Biochemist: This site on the toxin MazF sets greasy side chains among arginines and exposed loop backbone. How does a 76-residue minibinder cover the grease while satisfying the polar groups?

The target is: MRRGDLVSLPLATVDGAPRLALVIQSDLFAAHPSVTILPVTHEVRNTPLFRVPVNPGERNGLDKPCEVMADKAQTVARSTVGDLLGHLAEEDMLAVSRALAVFLGVV

The starting binder is: DEFLRKLREIFEKYKNDEEAKSYFEGLINSYLYLVEENGGDSAEVIKLFIEIVRRHVSFFKGERKEIIEDIIKLSQ

Structural biologist: Every structure and outcome here is computed, with none measured experimentally. Binder helix 2 lies along the target's R45–F50 loop, while helix 3 reaches from that loop to target R98, V102 and V107. Swaps are always in the binder, and the residues they touch are the target's.

Biochemist: Round one has S to L at position 30, R to Y at position 55 and F to W at position 59. S30 and R55 hydrogen-bond to target backbone at L49 and V107 respectively; F59 rests on R98, V102 and V107. Is this worth synthesizing for tighter binding?

Structural biologist: No, predicted binding is far worse, and no reliable pose emerges. Added bulk may crowd both patches.

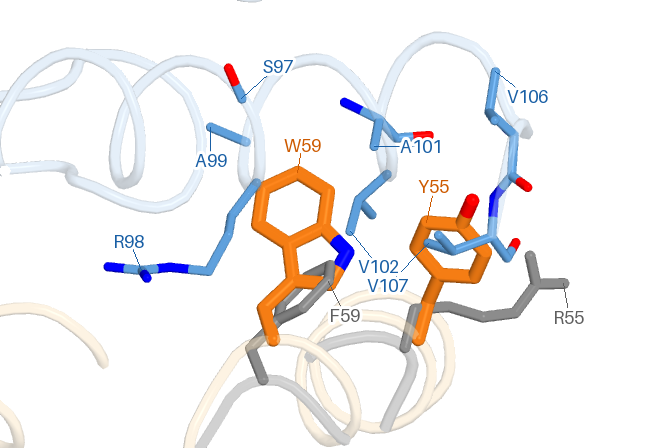
F to W at position 59 and R to Y at position 55, overlaid on the earlier pose near target R98, V102 and V107, with old side chains gray, new ones orange and target residues blue. In every panel, a dashed line is a polar contact in that particular model; only those that persist from model to model count as bonds in the text.

Biochemist: Next come N to D at position 29, S to A at position 30, L to F at position 34 and F to I at position 60. The originals touch target N46, L49, F50 and R98, respectively. Does affinity go up or down?

Structural biologist: Far down, in the prediction. Positions 29 and 30 lose their hydrogen bonds to the loop backbone, and I60 leaves R98. Those losses plausibly outweigh a new salt bridge from binder E37 to target K72.

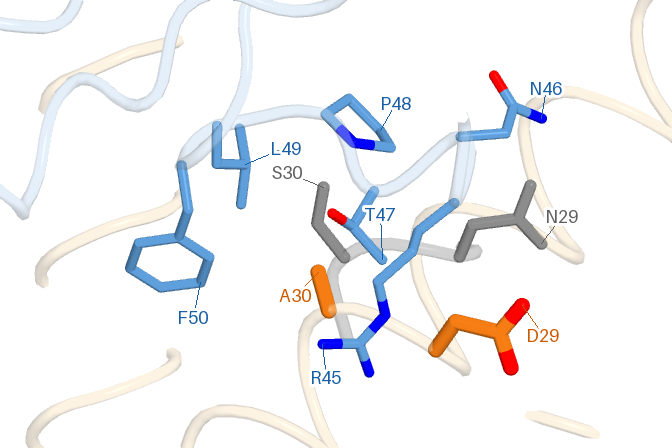
S to A at position 30 and N to D at position 29, beside target R45–F50.

Biochemist: Is binding worse or better with L to I at position 27 and L to F at position 34? These leucines meet target L49 and F50, respectively.

Structural biologist: Better, as modelled, so this becomes the current lead. I27 loses steady contact, F34 stays against F50, and binder R55 now also leans on target V107. Pairing aromatic rings may help, though neither swap is isolated.

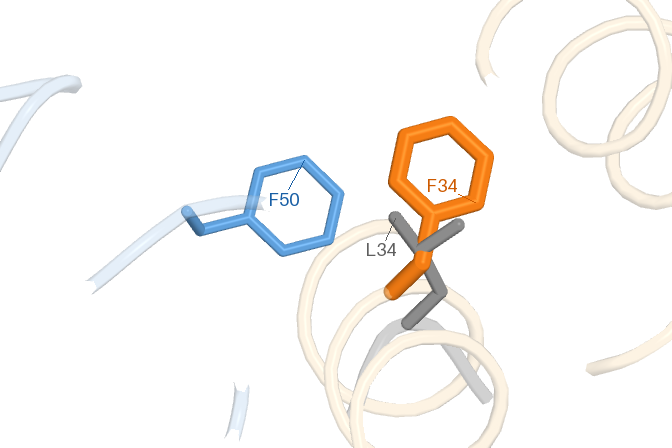
L to F at position 34, with target F50.

Biochemist: What do F to Y at position 34 and F to E at position 59 do? The first ring touches target F50; the second spans R98, V102 and V107.

Structural biologist: They weaken predicted binding. Y34 keeps F50, while E59 forms a salt bridge with R98 but abandons both valines. The charge pair seemingly cannot repay the lost nonpolar cover.

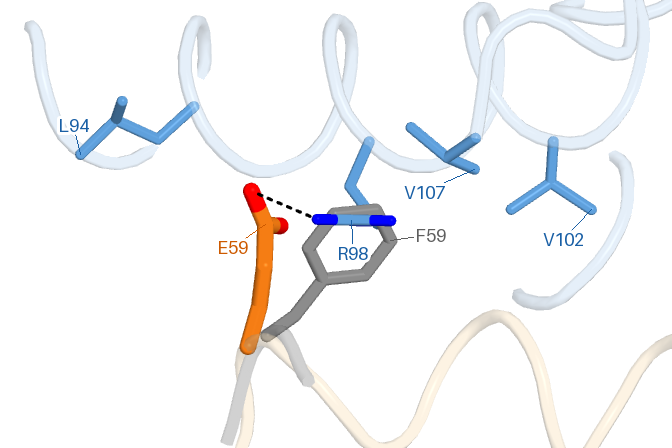
F to E at position 59, near target R98, V102 and V107.

Biochemist: Describe how R to L at position 55 with F to M at position 59 compares with the current lead. Both originals cover target V102 and V107.

Structural biologist: It is predicted to bind far more weakly. L55 touches both valines but cannot hydrogen-bond to the V107 backbone, and M59 misses V102. Greasiness alone appears insufficient.

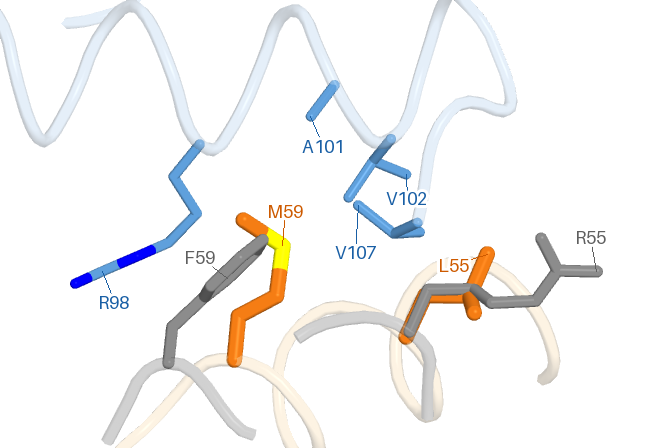
F to M at position 59 and R to L at position 55, near target R98, V102 and V107.

Biochemist: From those same valine contacts, are R to W at position 55 and F to D at position 59 worth making?

Structural biologist: No, expect far worse binding. W55 retains the valines without the backbone hydrogen bond, and D59 pairs with target R98 but reaches neither valine. Both losses probably matter.

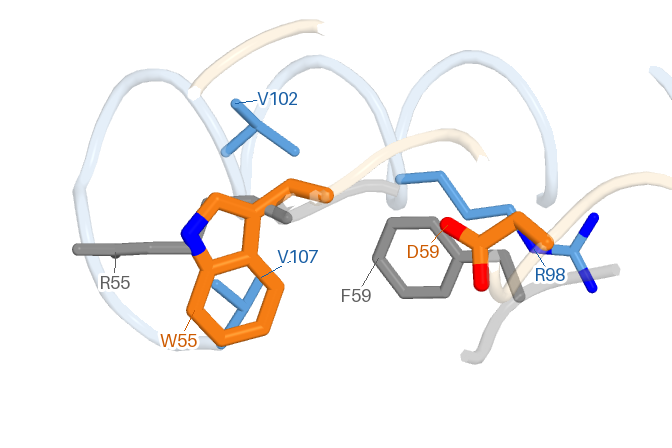
F to D at position 59 and R to W at position 55, near target R98, V102 and V107.

Biochemist: I'd welcome your opinion on S to R at position 22, A to E at position 43 and R to K at position 55. Only R55 holds the target, at V102 and V107.

Structural biologist: Predicted affinity goes down. K55 preserves arginine's contacts, hydrogen bond included, and the other two remain uninvolved. Binder F60 slips off target R98, but the cause is unclear.

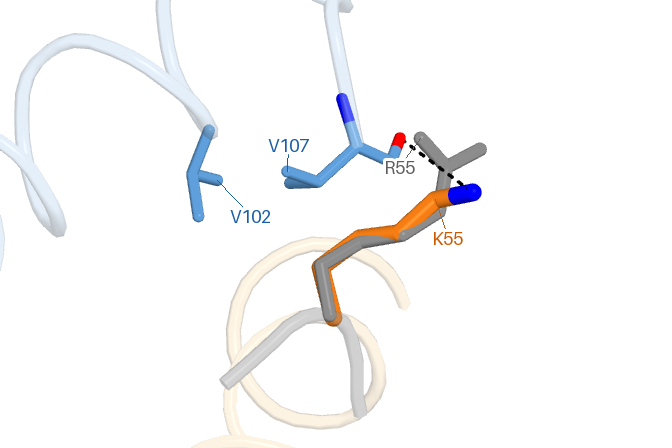
R to K at position 55, beside target V102 and V107.

Biochemist: Take I to V at position 46, V to A at position 57 and I to L at position 68, none in steady target contact. Worse or better?

Structural biologist: Better, by prediction, and all three enter the current lead. They still make no steady contact, but binder I27 now meets target L49 and binder H56 reaches target A99. The helices may settle differently.

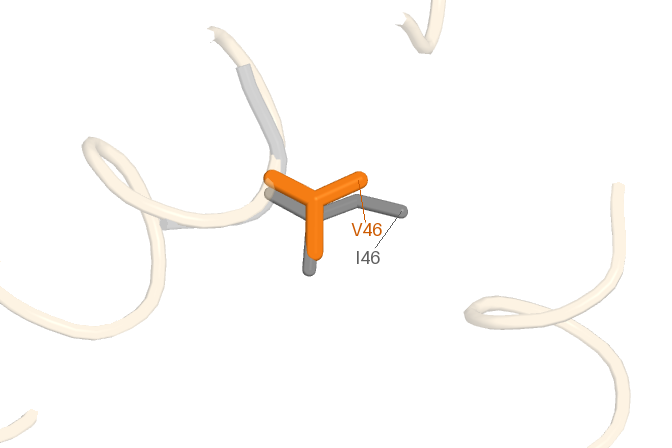
I to V at position 46, with no target residue close enough to draw.

Biochemist: What happens with N to Q at position 29, S to Y at position 30 and F to W at position 60? N29 and S30 bond to the target loop's backbone; F60 touches R98.

Structural biologist: Modelled binding weakens sharply, leaving no trustworthy pose. As with leucine earlier, a large residue at 30 may not fit against the loop.

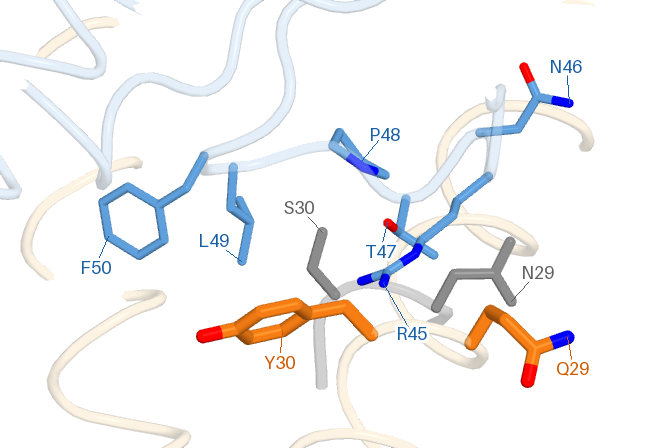
S to Y at position 30 and N to Q at position 29, beside target R45–F50.

Biochemist: How does I to L at position 27 with F to L at position 34 compare? Those positions currently touch target L49 and F50.

Structural biologist: It is expected to bind about like the current lead, which stays. Both leucines keep those contacts, and binder E36 gains a salt bridge to target R45. So the ring at 34 looks dispensable in this background.

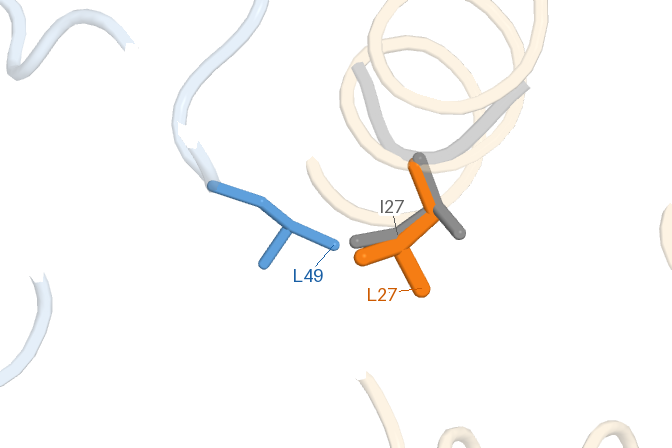
I to L at position 27, beside target L49.

Biochemist: Consider V to F at position 53, H to F at position 56, F to L at position 59 and R to N at position 64. V53 grazes target L49, H56 touches L49, A99 and V102, F59 covers R98 and the valines, and R64 sits near the like-charged R98. Worth synthesizing?

Structural biologist: No, it probably binds far worse, with no dependable predicted pose. Two new rings might overfill the interface, but four swaps obscure the cause.

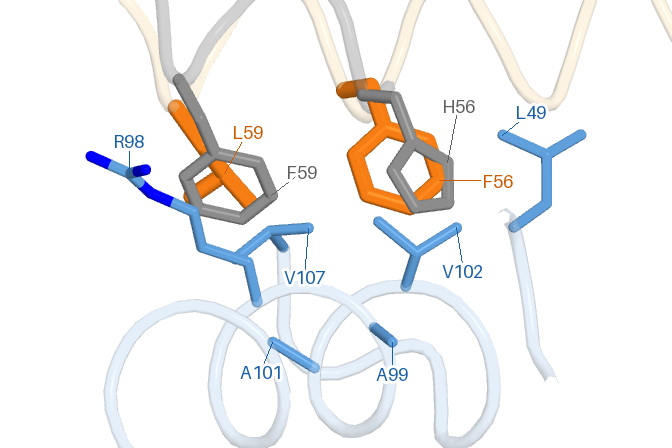
H to F at position 56 and F to L at position 59, near target L49, R98, A99 and V102.

Biochemist: Do V to A at position 53 and F to H at position 59 push affinity up or down? V53 skims target L49, and F59 covers R98 and the valines.

Structural biologist: Down, computationally. A53 loses contact; H59 makes a backbone hydrogen bond with R98 but leaves the valines. A smaller, polar ring seems a poor cover for them.

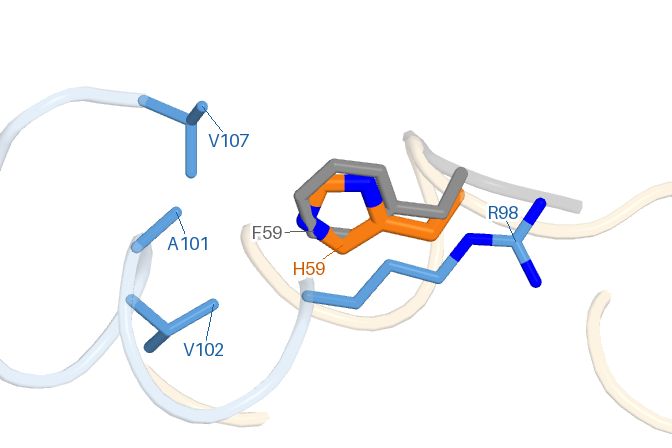
F to H at position 59, near target R98, V102 and V107.

Biochemist: Is binding worse or better with I to K at position 52, where I52 touches target F50, plus F to W at position 59, over the valines?

Structural biologist: Far worse in the model, without a credible pose. A charge beside F50 or an oversized ring could each be responsible.

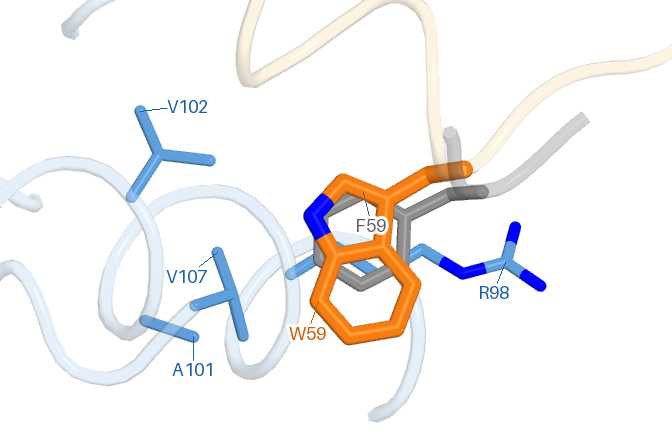
F to W at position 59, near target R98, V102 and V107.

Biochemist: What does F to Y at position 49 do alongside F to E at position 59? Binder F49 touches target L49, and F59 its usual trio.

Structural biologist: It weakens predicted binding. Y49 keeps its contact, while E59 makes a backbone hydrogen bond with target R98 but again forfeits the valines, the likelier cost.

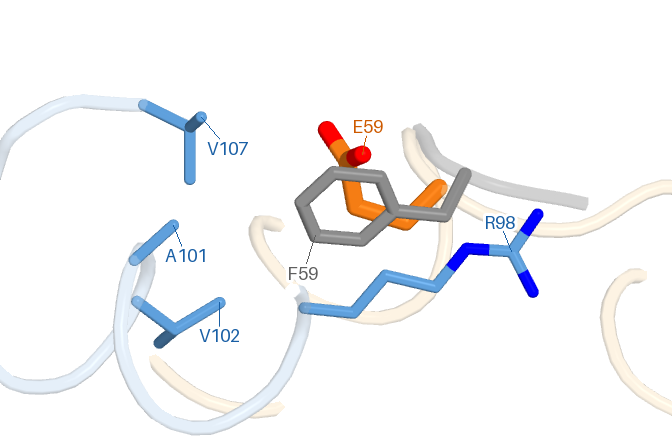
F to E at position 59, beside target R98, V102 and V107.

Biochemist: Describe the variant with I to F at position 27, against target L49, and F to Y at position 59, against R98 and the valines.

Structural biologist: It is modelled as binding far more weakly than the current lead. F27 keeps L49, but Y59 loses V102. The hydroxyl may displace the ring, though bulk at 27 could contribute.

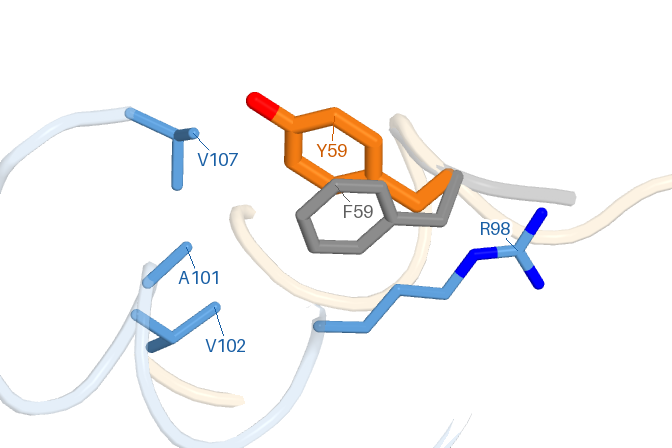
F to Y at position 59, near target R98, V102 and V107.

Biochemist: Now I to L at position 10, S to D at position 30, R to K at position 55 and K to R at position 65. S30 touches target T47, L49 and F50, R55 holds the valines, and the others lack steady contact. Worth making?

Structural biologist: Yes, likely worth it: predicted binding improves, and all four join the current lead. D30 trades F50 for P48 and keeps the hydrogen bond to L49, while K55 keeps the one to V107. A carboxylate may suit the loop's backbone NH groups, but credit remains shared.

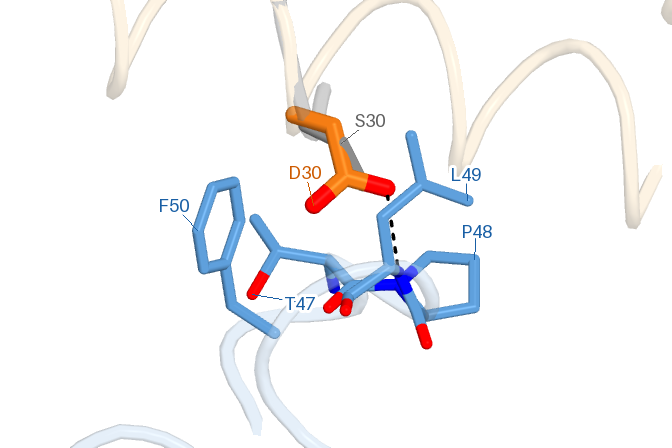
S to D at position 30, beside target T47, P48, L49 and F50.

Biochemist: Your opinion on I to Q at position 27 with D to S at position 30? Both currently touch target L49.

Structural biologist: Expected affinity goes down. S30 keeps the hydrogen bond and regains F50, but Q27 only brushes P48 and L49. Losing either nonpolar contact or the carboxylate could explain it.

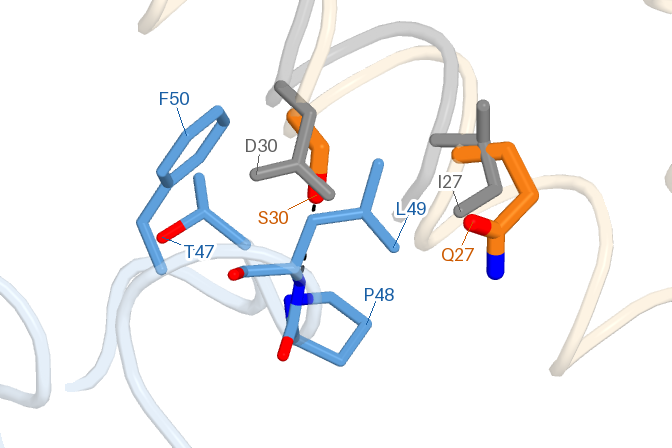
D to S at position 30 and I to Q at position 27, beside target T47–F50.

Biochemist: Try Y to E at position 23, E to F at position 25, E to Q at position 37 and F to Y at position 59. The first three graze the target loop; F59 covers R98 and the valines. Worse or better?

Structural biologist: Far worse, as predicted, with no convincing pose. Tyrosine at 59 is again a suspect, though not isolated.

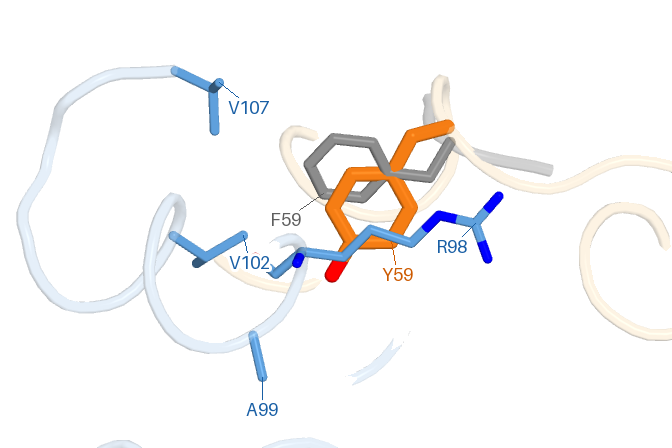
F to Y at position 59, overlaid on the earlier pose near target R98, V102 and V107.

Biochemist: What do Y to F at position 23, E to D at position 25, I to M at position 27 and D to N at position 30 do? Y23 and E25 skim the target loop, I27 touches L49, and D30 bonds to its backbone.

Structural biologist: They greatly weaken computed binding. M27 touches P48 and L49, and N30 keeps the hydrogen bond, so that bond alone is evidently insufficient. Binder F49 loses target L49 and binder F59 loses V102, suggesting a shifted fit.

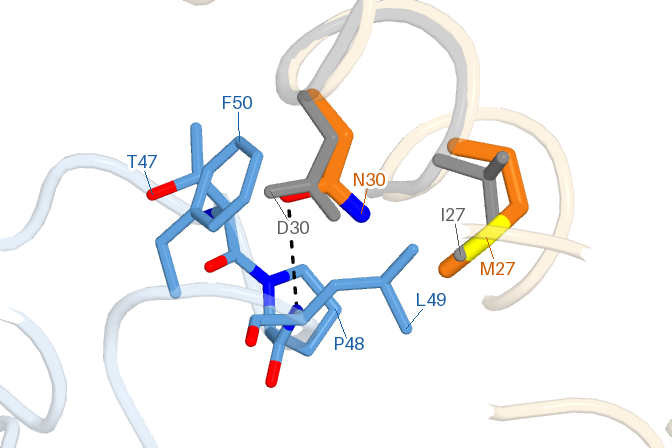
D to N at position 30 and I to M at position 27, beside target T47–F50.

Biochemist: Which design comes out best?

Structural biologist: The one from round sixteen, which also carries the swaps from rounds three and eight. It has a confidently modelled interface and is predicted to bind far better than the start.

Its sequence is: DEFLRKLRELFEKYKNDEEAKSYFEGIINDYLYFVEENGGDSAEVVKLFIEIVRKHASFFKGERREILEDIIKLSQ

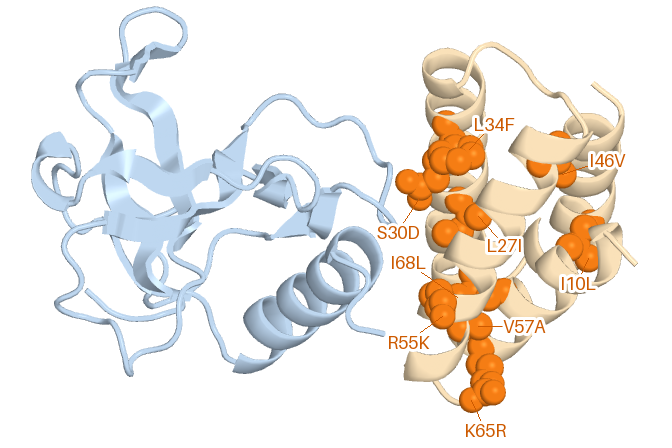
The final complex, with the target pale blue, the binder pale orange and side chains that differ from the start as orange spheres.

Biochemist: So what does this target want?

Structural biologist: At the target loop, the predictions favor nonpolar cover for L49 and F50: I or L at binder position 27, F or L at 34, and F at 49. They favor small hydrogen-bonding residues against its backbone, N at 29 and D or S at 30, with binder Y33 lying over target R45 and T47.

At the other patch, they favor K or R at binder position 55, whose long chain covers the target valines while bonding to the V107 backbone. The best design also keeps H56 against target L49, A99 and V102, and F60 against R98. Above all, they favor F at 59, spanning R98 and both valines; every replacement fares worse, although always alongside other swaps.

The predictions argue against bulk at 30, losing the hydrogen bond at 55, and trading the ring at 59 for a salt bridge.